The starting design was an antibody Fv modelled against a bacterial NIPSNAP domain-containing protein.

Target sequence: MSEEANVIQELRIYRFHPGQKKTFLKEFRKARLFMKKYGVTFVAAWENPDRDDEFIWMRSFADAKAREKAIEAYYGSPEWQKIVGRIRPTIRRREVRVMKELKVPARG

Starting design: VH: EVQLQQSGAELVKPGASVKISCKASGYNFIDYLINWVKQSRGKSLEWIGYIDVLFVETNYNQRFKGKATLTVDKSSSTAYIQLNSLTSEDSAVYYCARQYWFDNYYLTYWGQGTSVTVSS VL: DIVMTQTTSSLSASLGDRVTISCRASQDIYNYINWYQQKPDGTVKLLLYYSWLLKSGVPSRFSGSGSGTDYSLTISNLEPEDIATYYCQQSYDYPLTFGGGTKLEIK

Residues are numbered sequentially along each chain, not by an antibody scheme. Binder residues carry a VH or VL label, and all others belong to the target. Every structure and effect described here came from computation, and none from experiment.

The Fv lay across a helical face of the target and the strands beside it. In the middle, CDR-H3 set VH Trp101 against Arg88, Ile91 and Arg94, and VH Phe102 against Tyr75, Trp80, Arg88 and Ile91. Salt bridges joined VH Asp52 to Arg88, VH Arg98 to Glu72 and VH Asp103 to Arg67. CDR-L2 covered the strand residues Ile8, Arg97 and Val98 and also reached the helical Glu68.

## Variant 1: VL Tyr49

The model output for arginine in place of VL Tyr49 was severely impaired binding. This framework tyrosine had hydrogen-bonded to the target's Arg67. With arginine there, the complex could not be placed reliably, so the new contacts were unknown. A positive charge introduced beside Arg67 may have been repelled, and the starting design remained the running best.

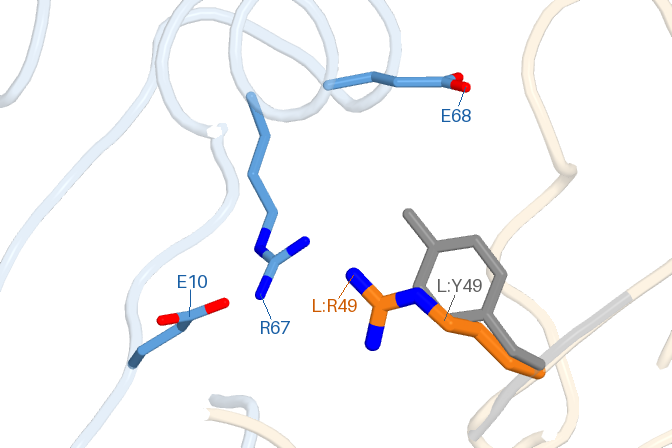
Arginine in place of VL Tyr49 near Glu10, Arg67 and Glu68, with the old side chain gray, the new one orange and the target's residues blue. Dashes in these pictures mark polar contacts in a single prediction; a bond that most other predictions lack is treated as absent in the text.

## Variant 2: VL Tyr50

Lysine in place of VL Tyr50 left the predicted hold on the target far looser than that of the running best. The tyrosine, in CDR-L2, had rested on Arg97 and Val98, whereas the variant gave no trustworthy binding arrangement. Lysine presumably cost a flat packing surface while adding like charge near Arg97. The swap was dropped.

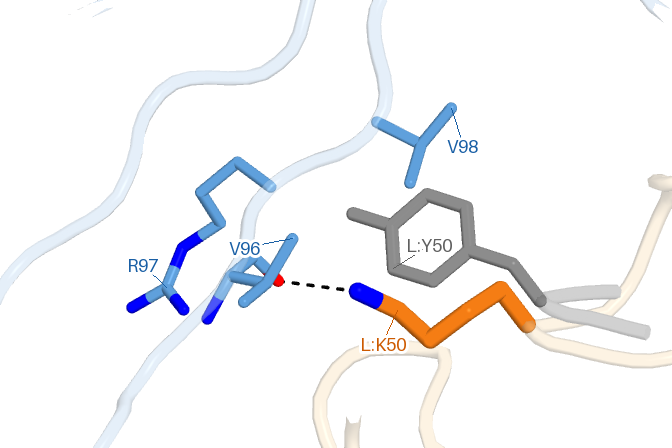
Lysine in place of VL Tyr50, shown with the target's Val96, Arg97 and Val98.

## Variant 3: VL Tyr50

With glutamine in place of VL Tyr50, the binder was expected to bind less tightly, though the drop was smaller than with lysine. Again the model could not settle how the partners met. Because glutamine is neutral, repulsion could not be the whole story, and losing the ring over Arg97 and Val98 probably mattered in itself. Tyrosine stayed.

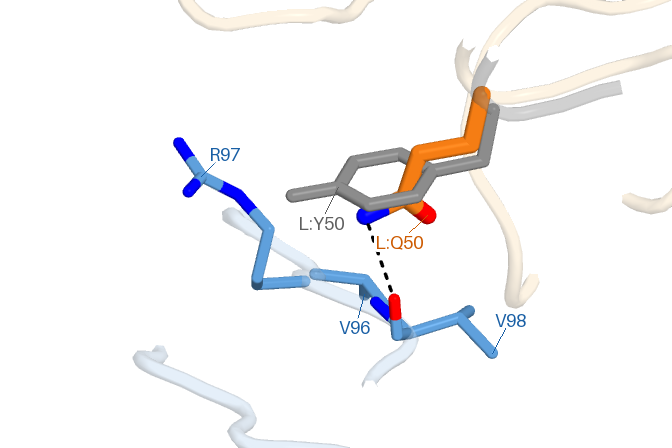
Glutamine in place of VL Tyr50, beside the target's Val96, Arg97 and Val98.

## Variant 4: VL Tyr49

The variant with histidine in place of VL Tyr49 was predicted to bind about as strongly as the running best. Histidine only grazed Arg67, where tyrosine had made a hydrogen bond, and elsewhere VH Asn28 came to lie against Gln81. The hydrogen bond thus looked dispensable, which suggested that arginine's charge or shape had caused the earlier loss. The swap was not kept.

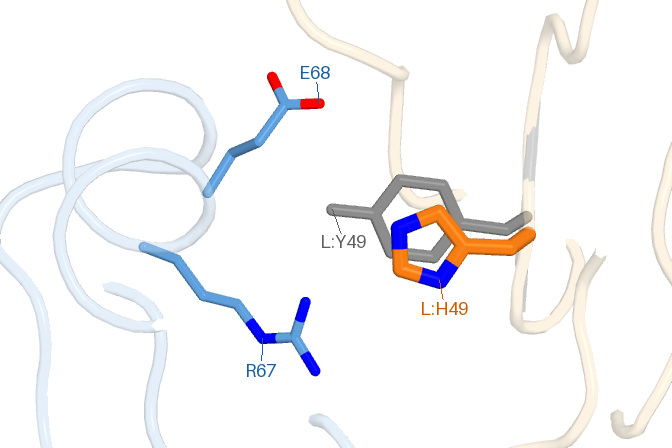
Histidine in place of VL Tyr49, with the target's Arg67 and Glu68.

## Variant 5: VH Asn28

Computed binding strength with tryptophan in place of VH Asn28 was higher than for the running best. The asparagine, in CDR-H1, had hydrogen-bonded to Gln81, while the tryptophan lay against both Gln81 and Val84. Nearby, VH Asp31 gained a hydrogen bond to Trp80 and a salt bridge with Arg88. A broad indole ring plausibly covered this partly nonpolar helix surface better than a small amide could. This variant became the running best.

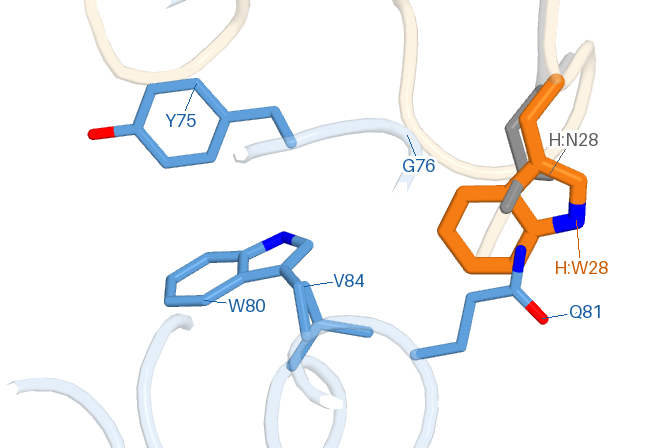
Tryptophan in place of VH Asn28, with the target's Tyr75, Gly76, Trp80, Gln81 and Val84.

## Variant 6: VH Arg98

The variant with serine in place of VH Arg98 behaved in the model as a compromised binder. The arginine, at the base of CDR-H3, had formed a salt bridge with Glu72, but serine made no lasting contact with the target. VH Tyr109 took over a hydrogen bond to Glu72 from VH Tyr100, VH Trp28 shifted from Val84 toward Gly76, and VH Asp31 lost its bridge to Arg88. A neutral hydrogen bond was apparently no substitute for a long, positive partner to Glu72, and arginine stayed.

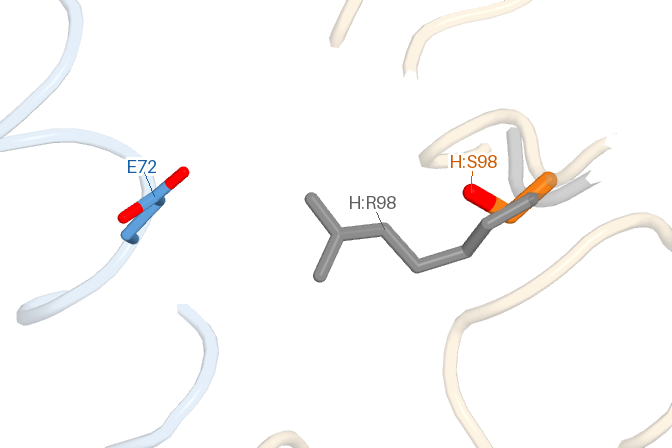
Serine in place of VH Arg98, shown with the target's Glu72.

## Variant 7: VH Tyr105

For histidine in place of VH Tyr105, the model returned impaired binding. This CDR-H3 tyrosine had only brushed Arg94, and histidine kept no regular contact. Other losses were scattered: VH Trp28 left Val84, and the hydrogen bonds from VH Asp31 to Trp80 and from VH Tyr100 to Glu72 disappeared. The tyrosine may have supported the loop's shape, since its own contact explained little. The swap was discarded.

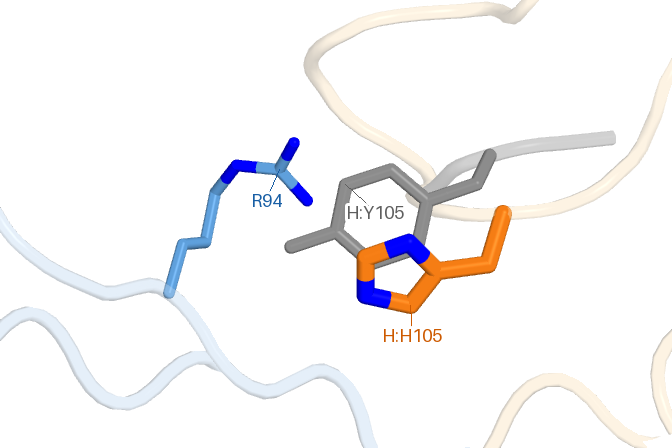
Histidine in place of VH Tyr105, with the target's Arg94.

## Variant 8: VH Phe55

Leucine in place of VH Phe55 loosened the binder's modelled hold on the target. The phenylalanine, in CDR-H2, had spanned Gly85, Arg88 and Pro89, but leucine reached only Pro89. The VH Ile30 backbone gained a hydrogen bond to Arg88, while VH Asp31 lost its bridge there and VH Phe102 drew away from Tyr14 and Ile91. This end of the helix seemed to suit a wide, flat ring better than a branched chain, and phenylalanine was retained.

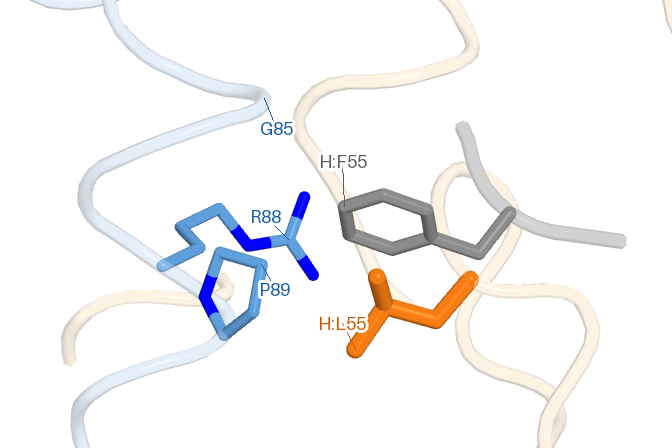
Leucine in place of VH Phe55, with the target's Gly85, Arg88 and Pro89.

## Variant 9: VH Tyr100

Following the swap to leucine in place of VH Tyr100, the binder was predicted to bind more tightly. The CDR-H3 tyrosine had touched Ile71 and hydrogen-bonded to Glu72. Leucine gave up both and settled against Tyr75. A compact hydrophobic side chain may have fitted this spot better, with the hydrogen bond easy to spare because VH Arg98 already paired with Glu72. This variant became the running best, carrying VH Trp28 and VH Leu100.

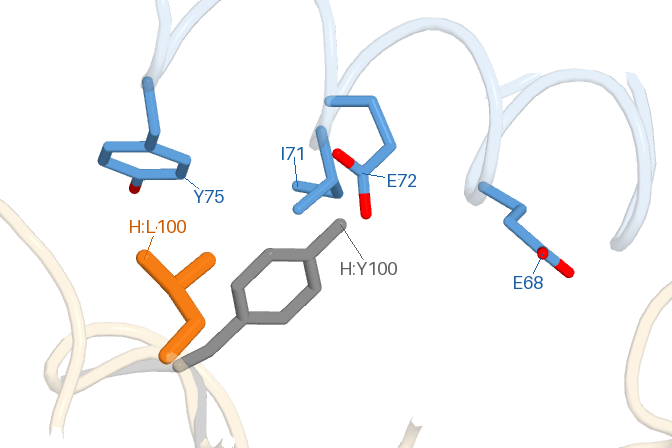
Leucine in place of VH Tyr100, with the target's Glu68, Ile71, Glu72 and Tyr75.

## Variant 10: VL Lys55

The variant with arginine in place of VL Lys55 probably bound about as strongly as the running best, according to the model. The CDR-L2 lysine had lain along Glu68 and formed a salt bridge with it. Arginine kept the bridge without the close packing. Either positive side chain appeared to serve, and lysine stayed.

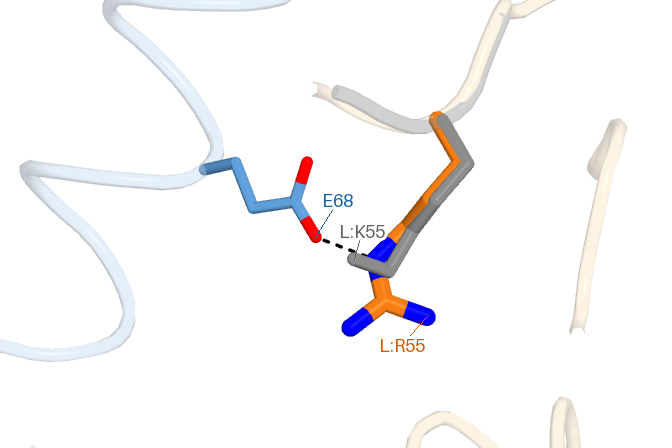
Arginine in place of VL Lys55, shown with the target's Glu68.

## Variant 11: VH Asn104

Predicted binding strength with aspartate in place of VH Asn104 seemed level with the running best. The CDR-H3 asparagine had made only glancing contact with Val96. Aspartate pressed against Arg94 and formed a salt bridge, while VH Phe102 lost its packing against that same arginine. The gain and loss may have cancelled, and the swap was not carried forward from this variant.

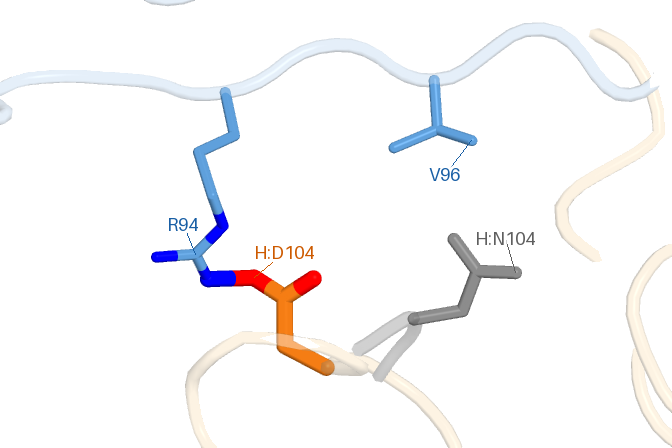
Aspartate in place of VH Asn104, with the target's Arg94 and Val96.

## Variant 12: VL Ser56

The variant with alanine in place of VL Ser56 behaved in the computation as a binder roughly equivalent to the running best. Both residues sat against Glu68 and hydrogen-bonded to it through the CDR-L2 backbone, and alanine also touched Lys65. A backbone bond needs no hydroxyl, which likely explained the tolerance. Serine was kept.

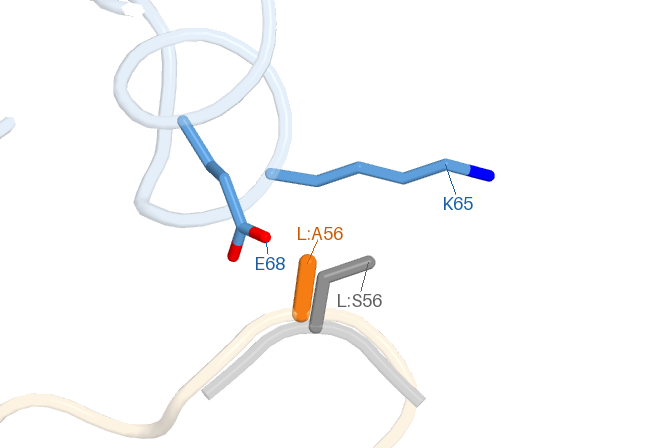
Alanine in place of VL Ser56, with the target's Lys65 and Glu68.

## Variant 13: VH Asn104 and VL Tyr92

The model output for aspartate in place of VH Asn104, together with arginine in place of VL Tyr92, was improved binding. The aspartate again bridged to Arg94 as VH Phe102 lost its packing there. In CDR-L3, the tyrosine had made no consistent target contact, whereas arginine formed a salt bridge with Glu95 despite lying near the like-charged Arg93.

Since the aspartate alone had changed little on the same background, the arginine probably made the difference, either by itself or in concert with it. Both swaps entered the new running best.

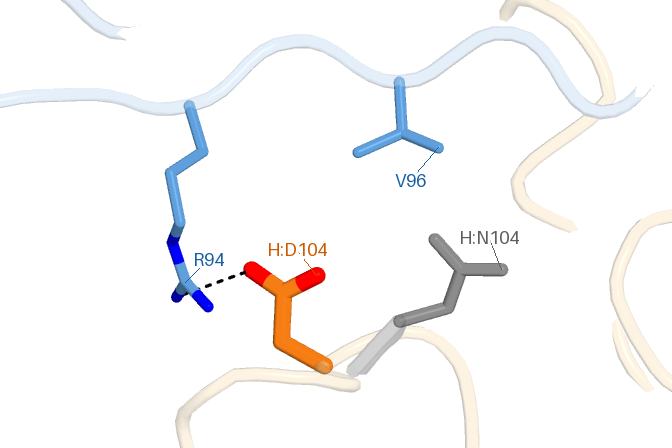
Aspartate in place of VH Asn104, shown with the target's Arg94 and Val96.

## Variant 14: VL Tyr50

Phenylalanine in place of VL Tyr50 left the computed hold on the target about as it was. In the running best, tyrosine had contacted Arg97 and Val98 and hydrogen-bonded to the Val98 backbone. Phenylalanine kept only the packing against Val98. Taken with the lysine and glutamine results, this suggested that the ring over Val98 counted for more than the hydroxyl. Tyrosine remained.

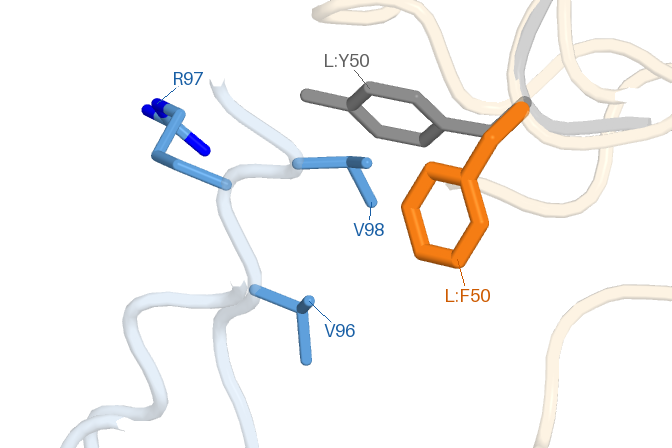
Phenylalanine in place of VL Tyr50, with the target's Val96, Arg97 and Val98.

## Variant 15: VH Asp31

With glycine in place of VH Asp31, the binder was expected to bind more tightly. The CDR-H1 aspartate had hydrogen-bonded to Trp80 and bridged to Arg88. Glycine held no persistent contact, and VH Leu54 also slipped off Arg88, so the contacts did not explain the gain. Possibly the aspartate was costly to strip of water, or glycine let the loop relax. This variant became the running best.

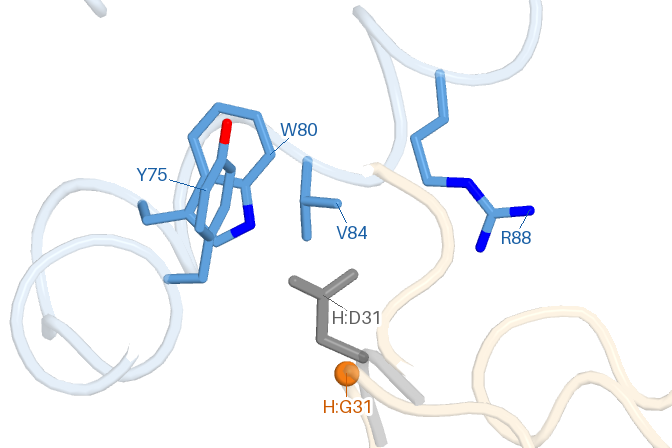
Glycine in place of VH Asp31, with the target's Tyr75, Trp80, Val84 and Arg88.

## Variant 16: VH Arg98 and VH Phe102

The variant with asparagine in place of VH Arg98 and tyrosine in place of VH Phe102 was predicted to bind far less strongly. Asparagine lost the bridge to Glu72 and found no stable replacement. Tyrosine kept the phenylalanine's contacts with Tyr75, Trp80 and Arg88 and its backbone bond to Arg12, but lost Ile91 and Arg94, including the backbone bond to the latter. Elsewhere, VH Asp103 came near the like-charged Glu10, VL Leu53 left Ile8, and VH Leu54 regained Arg88.

Losing the bridge fitted the earlier serine result, and a hydroxyl may have sat poorly in the largely hydrophobic pocket, but the blame could not be divided. Neither swap was kept.

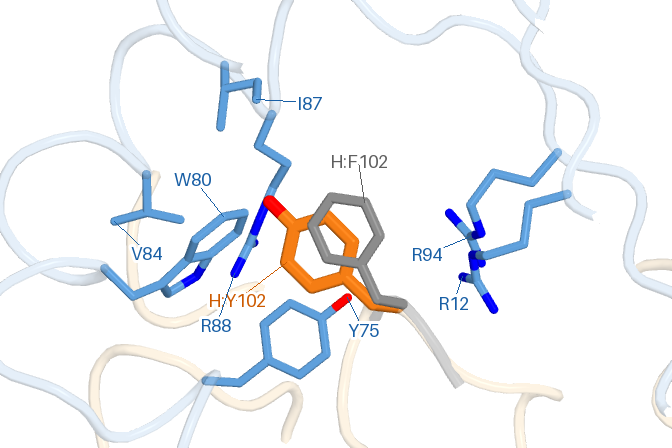
Tyrosine in place of VH Phe102, with the target's Arg12, Tyr75, Trp80, Val84, Ile87, Arg88 and Arg94.

## Variant 17: VH Tyr32

Modelled binding strength with histidine in place of VH Tyr32 was lower than for the running best. In that design, the CDR-H1 tyrosine had only skimmed Glu72, Tyr75 and Gly76. Histidine sat firmly against Tyr75, and the VH Gly31 backbone gained a hydrogen bond to Arg88, but VH Leu100 lost Tyr75 and VH Phe55 lost Arg88. The new contacts may have displaced more useful ones, and tyrosine stayed.

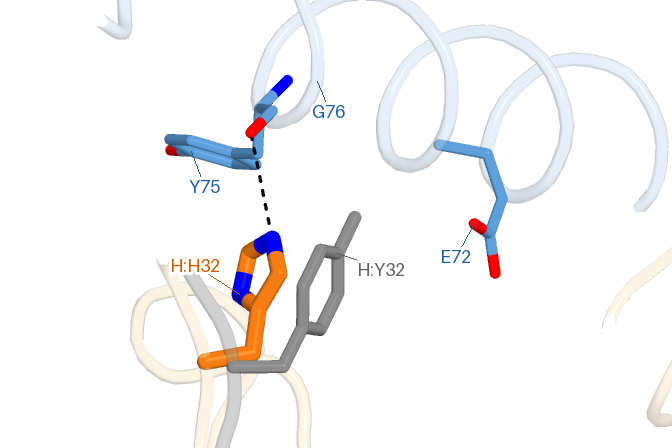
Histidine in place of VH Tyr32, with the target's Glu72, Tyr75 and Gly76.

## The final design and what the target wants

The overall best was variant 15, which carried VH Trp28, VH Gly31, VH Leu100, VH Asp104 and VL Arg92. It was predicted to bind far better than the starting design, with a confidently modelled interface.

Final design: VH: EVQLQQSGAELVKPGASVKISCKASGYWFIGYLINWVKQSRGKSLEWIGYIDVLFVETNYNQRFKGKATLTVDKSSSTAYIQLNSLTSEDSAVYYCARQLWFDDYYLTYWGQGTSVTVSS VL: DIVMTQTTSSLSASLGDRVTISCRASQDIYNYINWYQQKPDGTVKLLLYYSWLLKSGVPSRFSGSGSGTDYSLTISNLEPEDIATYYCQQSRDYPLTFGGGTKLEIK

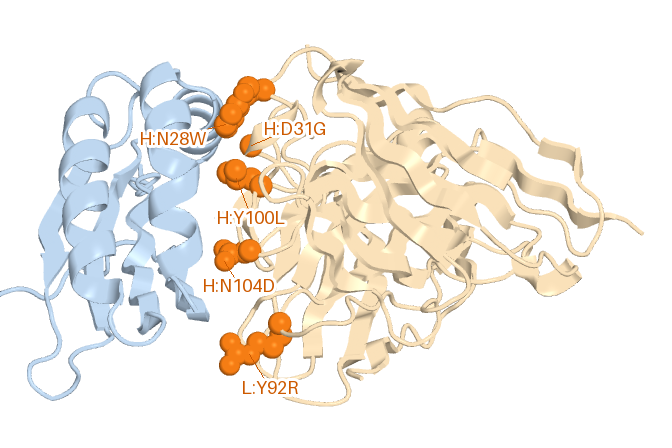
The whole final complex, with the target pale blue, the binder pale orange and the side chains that differ from the start as orange spheres.

The predictions favored a hydrophobic center, with VH Trp101 and VH Phe102 set among the target's Tyr75, Trp80, Arg88, Ile91 and Arg94, although neither was changed on its own. Beside them, they favored leucine at VH 100 against Tyr75 and large rings along the helix: tryptophan at VH 28 over Gln81 and Val84, and phenylalanine at VH 55 over Gly85, Arg88 and Pro89. On the strands, VL 50 called for tyrosine or phenylalanine against Val98, next to the untested VL Trp52 and VL Leu53.

Around this center, the predictions favored positive partners for the target's glutamates: arginine at VH 98 for Glu72, lysine or arginine at VL 55 for Glu68, and probably arginine at VL 92 for Glu95. VH Asp52 and VH Asp103 kept their bridges to Arg88 and Arg67. Extra salt bridges were no guarantee, however, as glycine did better than aspartate at VH 31, and aspartate at VH 104 made little difference alone.

The predictions weighed against arginine at VL 49, lysine or glutamine at VL 50, short neutral residues at VH 98, leucine at VH 55, and histidine for the lightly contacting tyrosines at VH 32 and VH 105.